The surface of cytochrome c-555 that this nanobody covers is rich in methionine. It runs from a helical stretch flanked by charged residues, across a loop with two adjacent methionines, to another loop dotted with glycine and proline.

The target, from Chlorobiales: YDAAAGKATYDASCAMCHKTGMMGAPKVGDKAAWAPHIAKGMNVMVANSIKGYKGTKGMMPAKGGNPKLTDAQVGNAVAYMVGQSK

The starting nanobody: QVQLVESGGGLVQAGGSLRLSCAASGYTEGIITYGWFRQAPGKEREGVAAMFLLIGLTLYADSVKGRFTISRDKGKNTVYLQMDSLKPEDTATYYCAALNPLSPDPDKLQWGQGTQVTVSS

Predicted structure:
């Protein structure tokens, strides 16, 4: 994955929820909120982001609500957010 | 650039209703997501409703589910938050937010100035 390319996708499609912590989304930079997700591994986190995910704290819509994103763009955005949240 | 202006806040008794409006102007055709947030004194800003325009999905915080409804007038670039069965705990400054991937601004997430909602017992 390319975390540097993922920043643009994060800013454009993911930031409403992941910058603010909206609806229980793990906030970028919040190591405690991200740790359970990181423990699942990159492949699991990316797959859940592509298909949508219903967690105990809330729901993430498929591809963050932007179906125009490619799977690679979603993976790169996850890599960016993880890198900022370790 | 996009500008967001909230209105419709005020003082209301518990059990009452208010309808907030968020008028979007400027380069609005790129907006893919609207959100309503609130912040009470001494608390972090929290999201209460989101509308994902490309997929027709609305989401709500559990604390407001069944009481608040987000809607949009596509002809007027205006998003609403209908707040029913209001509680004193809903007292906060309410903010509209929009995510616009096509914005020339590096920060694609834009915020309004906020409107005060006060719910008295």
């Amino acid at each position: 994955y390319d975390a540097a390319a993922g920043k643009a996708t994060y800013d454009a499609s993911c930031a409403m929820c992941h910058k603010t912590g909206m609806m229980g989304a793990p906030k970028v930079g919040d190591k405690a909120a991200w740790a359970p997700h990181i423990a699942k591994g990159m492949n699991v986190m990316v797959a859940n982001s592509i298909k949508g995910y219903k967690g105990t704290k809330g729901m993430m819509p498929a591809k963050g609500g932007n179906p125009k994103l490619t799977d690679a763009q979603v993976g790169n955005a996850v890599a960016y957010m993880v890198g900022q949240s370790k | 650039q996009v500008q967001l202006v909230e209105s419709g806040g005020g003082l209301v008794q518990a059990g009452g209703s208010l309808r907030l409006s968020c008028a979007a102007s400027g380069y609005t055709e790129g907006i893919i997501t609207y959100g309503w947030f609130r912040q009470a004194p001494g608390k972090e800003r929290e999201g209460v409703a989101a509308m994902f325009l490309l997929i027709g999905l609305t989401l709500y915080a559990d604390s407001v589910k069944g009481r608040f409804t987000i809607s949009r007038d596509k002809g007027k670039n205006t998003v609403y938050l209908q707040m029913d069965s209001l509680k004193p705990e809903d007292t906060a400054t309410y903010y509209c937010a929009a995510l616009n991937p096509l914005s020339p601004d590096p920060d694609k997430l834009q915020w309004g100035q906020g409107t005060q909602v006060t719910v008295s017992s």

All structures and binding outcomes here are predictions, with no experimental measurements behind them. Residues are numbered sequentially along each chain, not by an antibody scheme. Each round mutates the parent, meaning the best binder so far.

Round 1. If the binder carries L99Q and P101V, does predicted binding get stronger?

Result: No, it stays about the same, and the parent stands. In CDR3, Q99 keeps leucine's contacts with target A12, S13 and M16 and adds hydrogen bonds to the helix backbone, while V101 takes over against A12. Binder I32 gains target S13, but binder A97 loses M16.

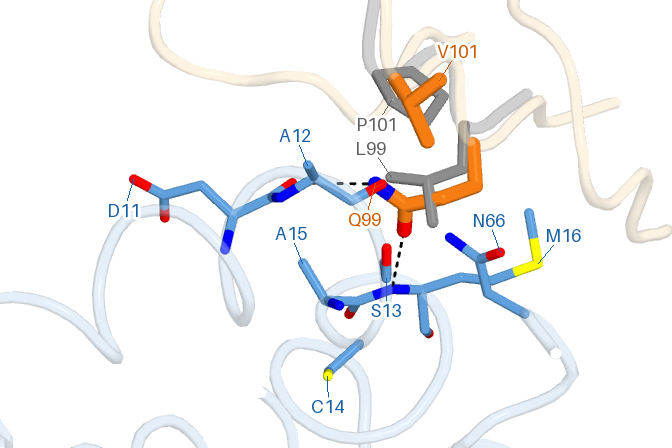
L99Q and P101V near target D11 through M16, with old side chains gray, new ones orange and target residues blue. Throughout, dashed lines are the polar contacts of just the one model drawn; a bond that most other predictions lack is treated as absent in the text.

Round 2. Do P101A and P106D tighten or loosen the modelled grip?

Result: They tighten it, and both carry forward. In CDR3, A101 still rests on target A12, D106 sits near the like-charged target D11, and in CDR1, I32 trades target N66 for S13. These contacts don't explain the gain.

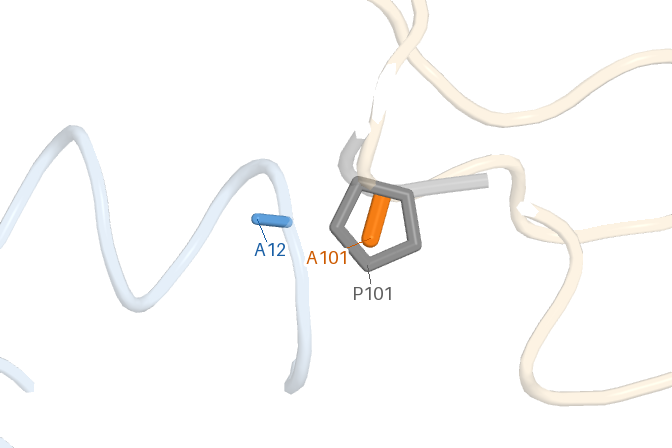
P101A beside target A12.

Round 3. Which way do I55V and A101R shift predicted affinity?

Result: Neither way, so the parent stays. The shorter V55 in CDR2 still reaches target G65 and P67. R101 keeps target A12 but approaches the positive K68, perhaps offsetting a new contact between binder L59 and target M59.

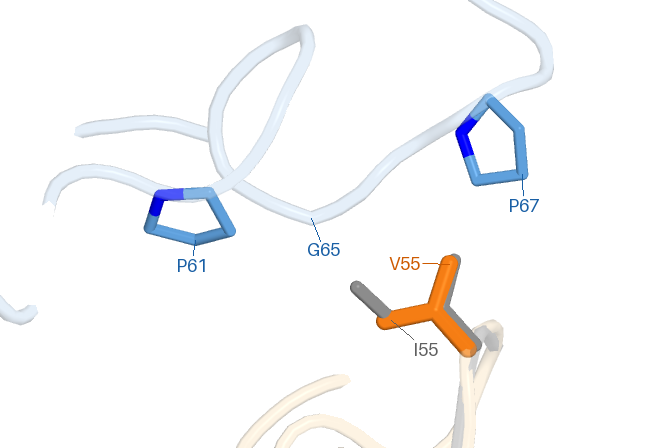
I55V with target P61, G65 and P67.

Round 4. Would you keep or drop a variant with L99R and L109F?

Result: Drop it; predicted binding suffers badly. Both CDR3 leucines lie against target M16 in the parent, and the variant cannot be placed reliably. Added charge and bulk may suit that greasy spot poorly.

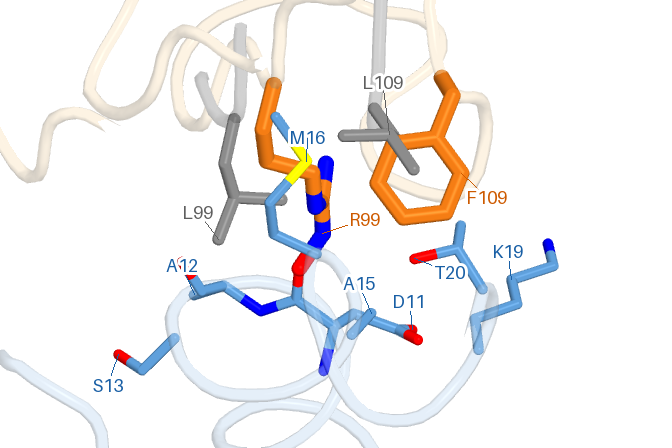
L99R and L109F around target A12, S13, M16 and T20.

Round 5. Does computed binding rise after G35P and F52D?

Result: No, it falls steeply, leaving no trustworthy binding geometry. G35 in CDR1 grazes target M16 and M22, while F52 in CDR2 covers target P61. Proline may distort the backbone, and aspartate is a poor substitute for a nonpolar ring.

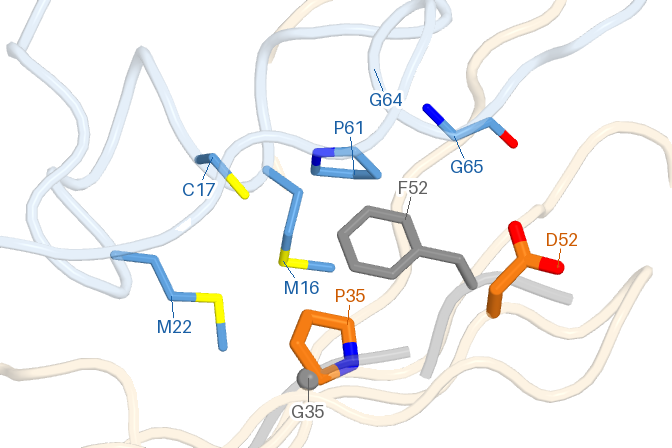
G35P and F52D laid onto the parent's pose, near target M16, M22 and P61.

Round 6. With F52I and A98R, is binding expected to strengthen?

Result: No, it weakens greatly. I52 meets target G65 instead of P61, and R98 in CDR3 only brushes target M16, as alanine does. Binder I32 also loses target S13. Either the missing ring or the bulky arginine could be responsible.

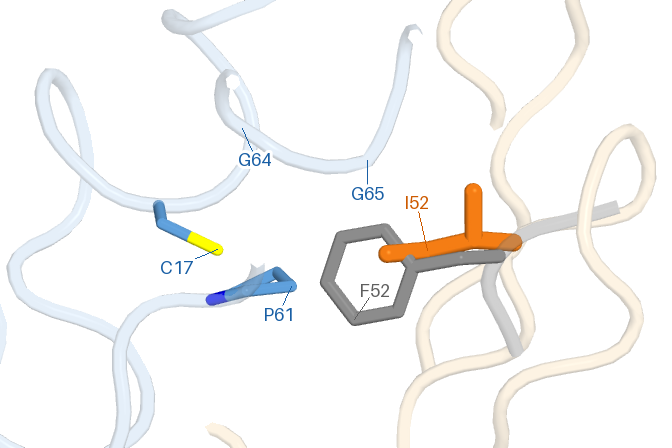
F52I with target C17, P61, G64 and G65.

Round 7. Do F52L and A98F tighten or loosen the predicted hold?

Result: They loosen it. L52 preserves the contact with target P61, which may be why the loss is milder than in round 6. F98 makes little more of target M16 despite its size, and binder I32 again leaves S13.

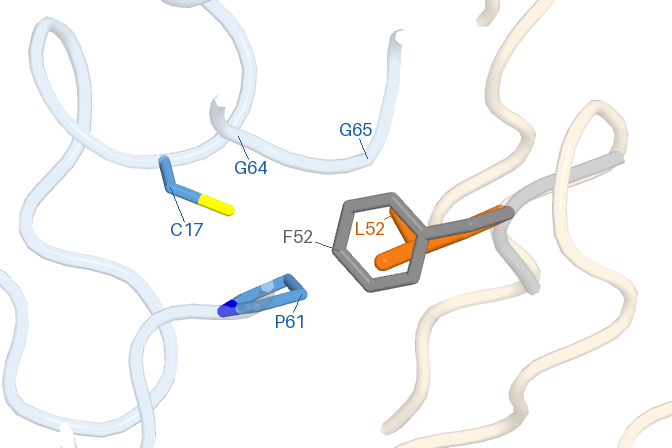
F52L with target C17, P61, G64 and G65.

Round 8. In which direction do T33I and N100D move computed affinity?

Result: Upward, and both join the parent. Position 33 in CDR1 stays against target M16, where isoleucine plausibly suits the nonpolar side chain better than threonine does. Position 100 in CDR3 has no lasting target contact either way, though an indirect contribution remains possible.

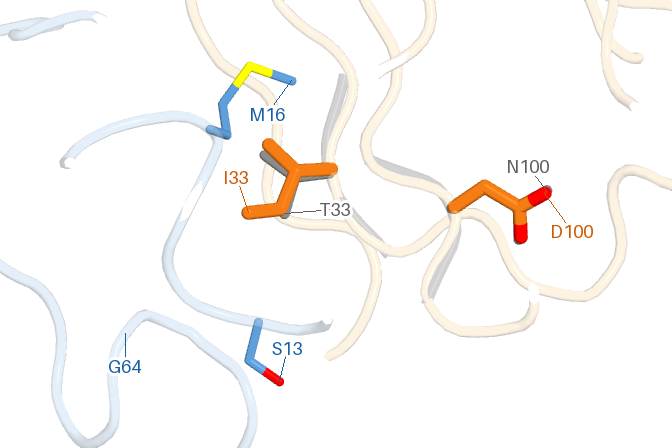
T33I and N100D with target S13, M16 and G64.

Round 9. Is a variant with I33L and L59P one to keep or drop?

Result: Drop it; modelled binding is far worse, with no dependable placement. In the parent, I33 presses on target M16, and L59 in CDR2 skims target M23, M59 and P61. Proline may disrupt the binder's strand, so leucine's own effect is unclear.

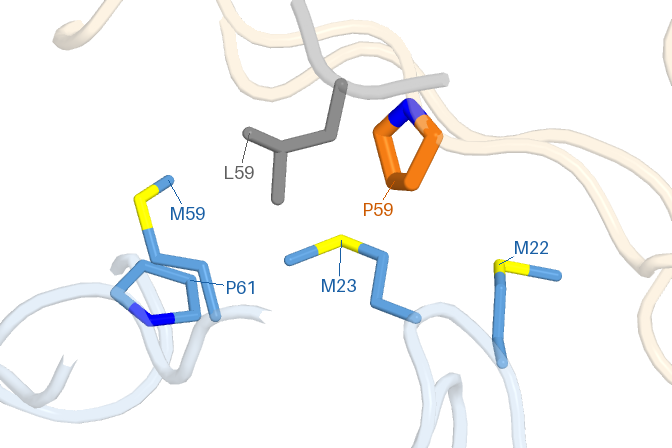
L59P near target M22, M23, M59 and P61.

Round 10. Does predicted binding rise with L99I and L109V?

Result: No, it falls sharply, and the arrangement of the complex becomes uncertain. Both replacements are hydrophobic but branch closer to the backbone than leucine, suggesting that shape matters around target M16.

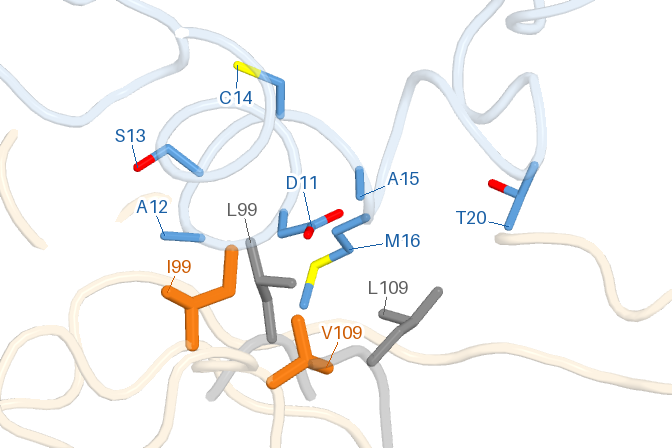
L99I and L109V along target D11 through M16 and T20.

Round 11. If the binder carries A98I and L99I, does modelled binding get stronger?

Result: No, it gets much weaker. I99 keeps target M16 but lets go of A12 and S13, while I98 hardly reaches M16. Binder I32, A97 and A101 also lose helix contacts. A new salt bridge from binder E44 to target K27 apparently cannot compensate.

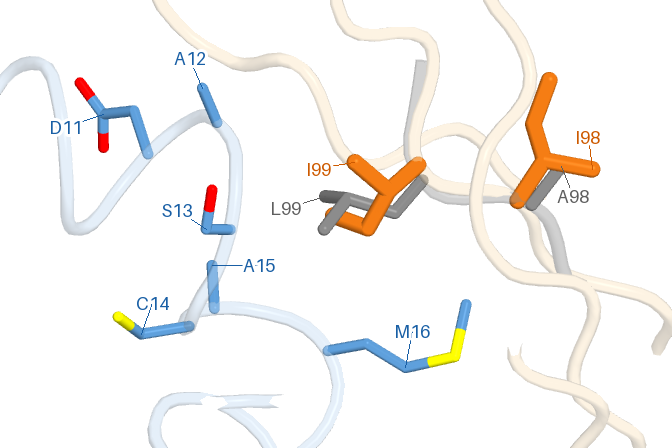
A98I and L99I beside target D11 through M16.

Round 12. Do A50I and S103A tighten or loosen the computed grip?

Result: They tighten it, making a new parent. In CDR2, A50 contacts target M22, whereas the larger I50 spans M22 and M23. That extra nonpolar coverage is a plausible cause, though untested alone. Position 103 in CDR3 has no steady partner before or after, and binder I32 loses target S13.

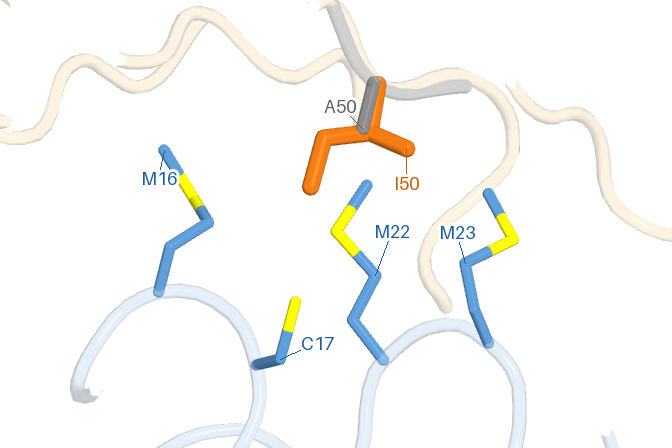
A50I with target M16, C17, M22 and M23.

Round 13. Which way do G35V and D107E push predicted affinity?

Result: Far downward, and no reliable complex emerges. Valine may crowd the space near target M16 and M22 that glycine leaves open. In CDR3, D107 forms a salt bridge with target K19, and glutamate keeps the charge but changes the reach.

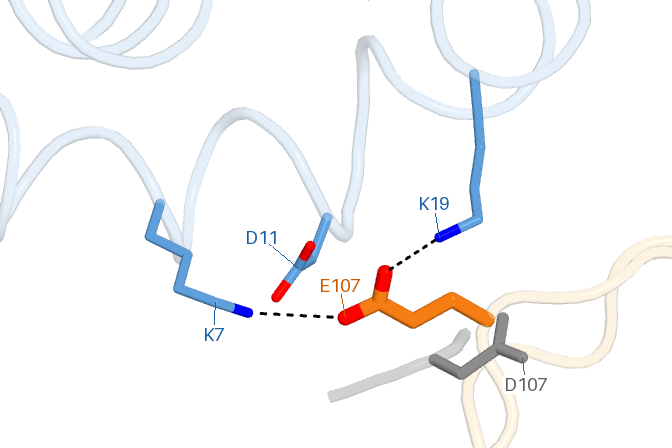
D107E with target K7, D11 and K19.

Round 14. Would you keep or drop L54R with D106T?

Result: Drop them; expected binding suffers heavily. L54 in CDR2 lies across target N66 and P67, while arginine keeps only P67 and brings positive charge near K68. Binder D106 by now forms a salt bridge with target K7, which threonine gives up. Both changes plausibly worsen the charge match.

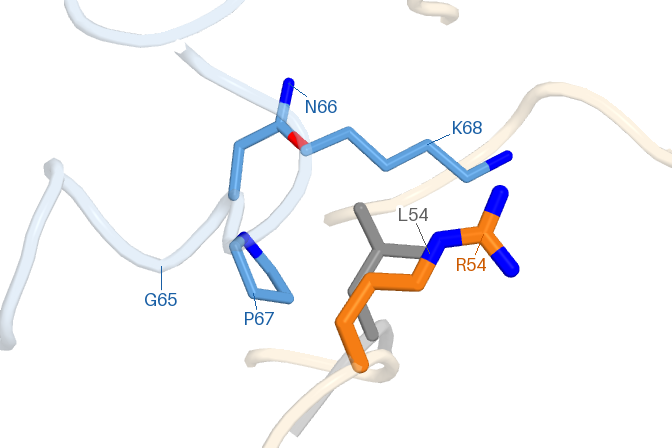
L54R beside target G65 through K68.

Round 15. Does modelled binding rise after I55V and L99F?

Result: No, it plunges, and the binder's position is unresolved. Since V55 is tolerated against target G65 and P67 in round 3, suspicion falls on the ring replacing leucine against target A12, S13 and M16.

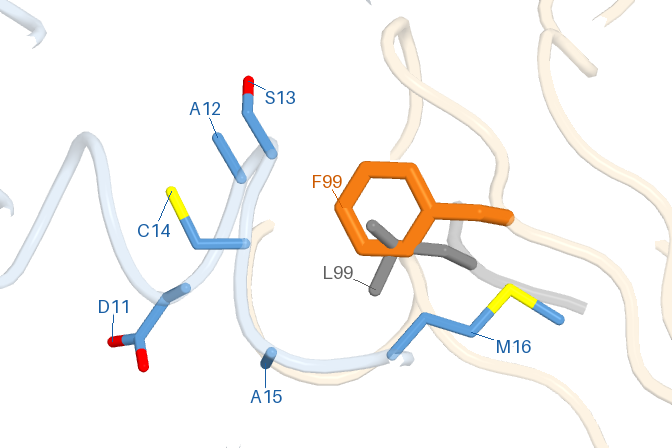
L99F beside target D11 through M16.

Round 16. With I33H and D106R, does predicted binding strengthen?

Result: No, it weakens severely. H33 keeps target M16, reaches G65 and hydrogen bonds to the backbone of S13 and G64. Binder I32 and I50 gain contacts too, although A97 loses target M16. R106 turns the salt bridge with target K7 into likely repulsion, which may outweigh those additions.

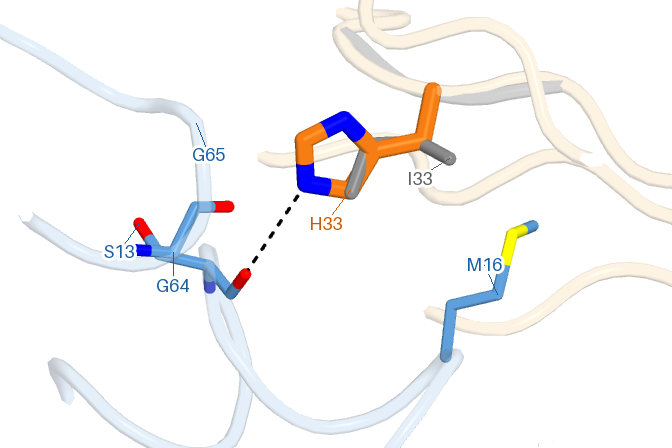
I33H with target S13, M16, G64 and G65.

Round 17. Do L99F and L109I tighten or loosen the expected grip?

Result: They loosen it greatly. F99 adds target A15 to leucine's contacts, and I109 stays on target M16. But binder F52, A97 and A101 lose target G64, M16 and A12 respectively, hinting that the new side chains nudge their neighbors away.

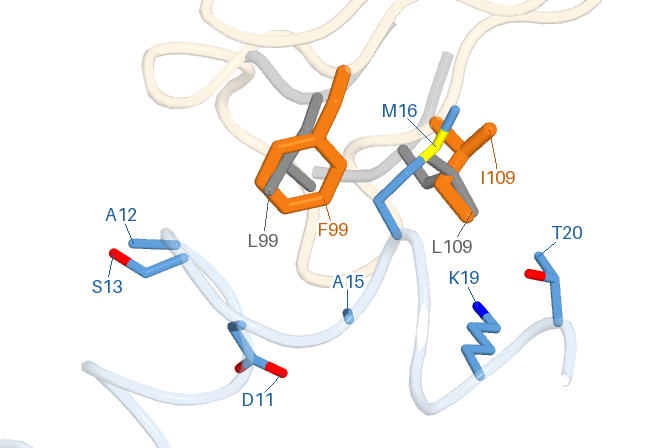
L99F and L109I around target A12, S13, A15 and M16.

The best design is the one from round 12. It carries T33I, A50I, N100D, P101A, S103A and P106D, and is predicted to bind far better than the start.

Its sequence: QVQLVESGGGLVQAGGSLRLSCAASGYTEGIIIYGWFRQAPGKEREGVAIMFLLIGLTLYADSVKGRFTISRDKGKNTVYLQMDSLKPEDTATYYCAALDALAPDDDKLQWGQGTQVTVSS

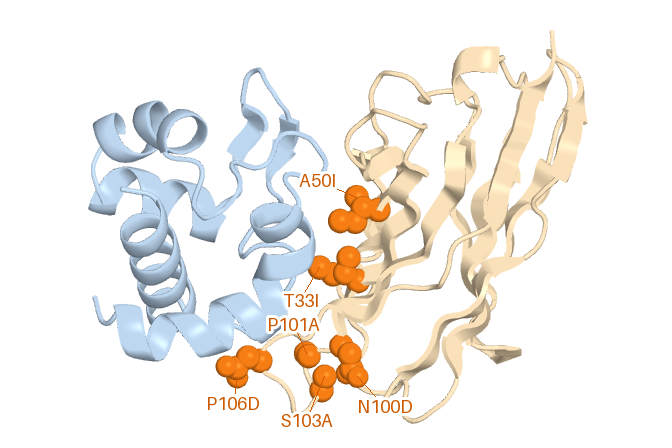
The whole final complex, target pale blue and binder pale orange, with side chains that differ from the start as orange spheres.

The predictions favor a closely fitted nonpolar surface around the target's methionines. Binder I33, F37, A97, L99 and L109 surround target M16, I50 covers M22 and M23, and framework F37 and W111 meet T20. On the target loop from P61 to P67, they favor aromatic F52 with aliphatic L54, I55 and L57. At the rim, binder A101 and K108 rest on the helix, and acidic D106 and D107 pair with target K7 and K19.

Because the mutations come in pairs, the cautions are inferences. Keep binder positions 35 and 98 small, avoid proline at 35 and 59, and keep positive charge off 54 and 106. Leucine is the safest choice at 99 and 109: only a variant with glutamine at 99 holds level, while those with arginine, an aromatic ring or an early branch fare far worse. Extra contacts at one position are no promise of better predicted binding, especially when neighbors lose theirs.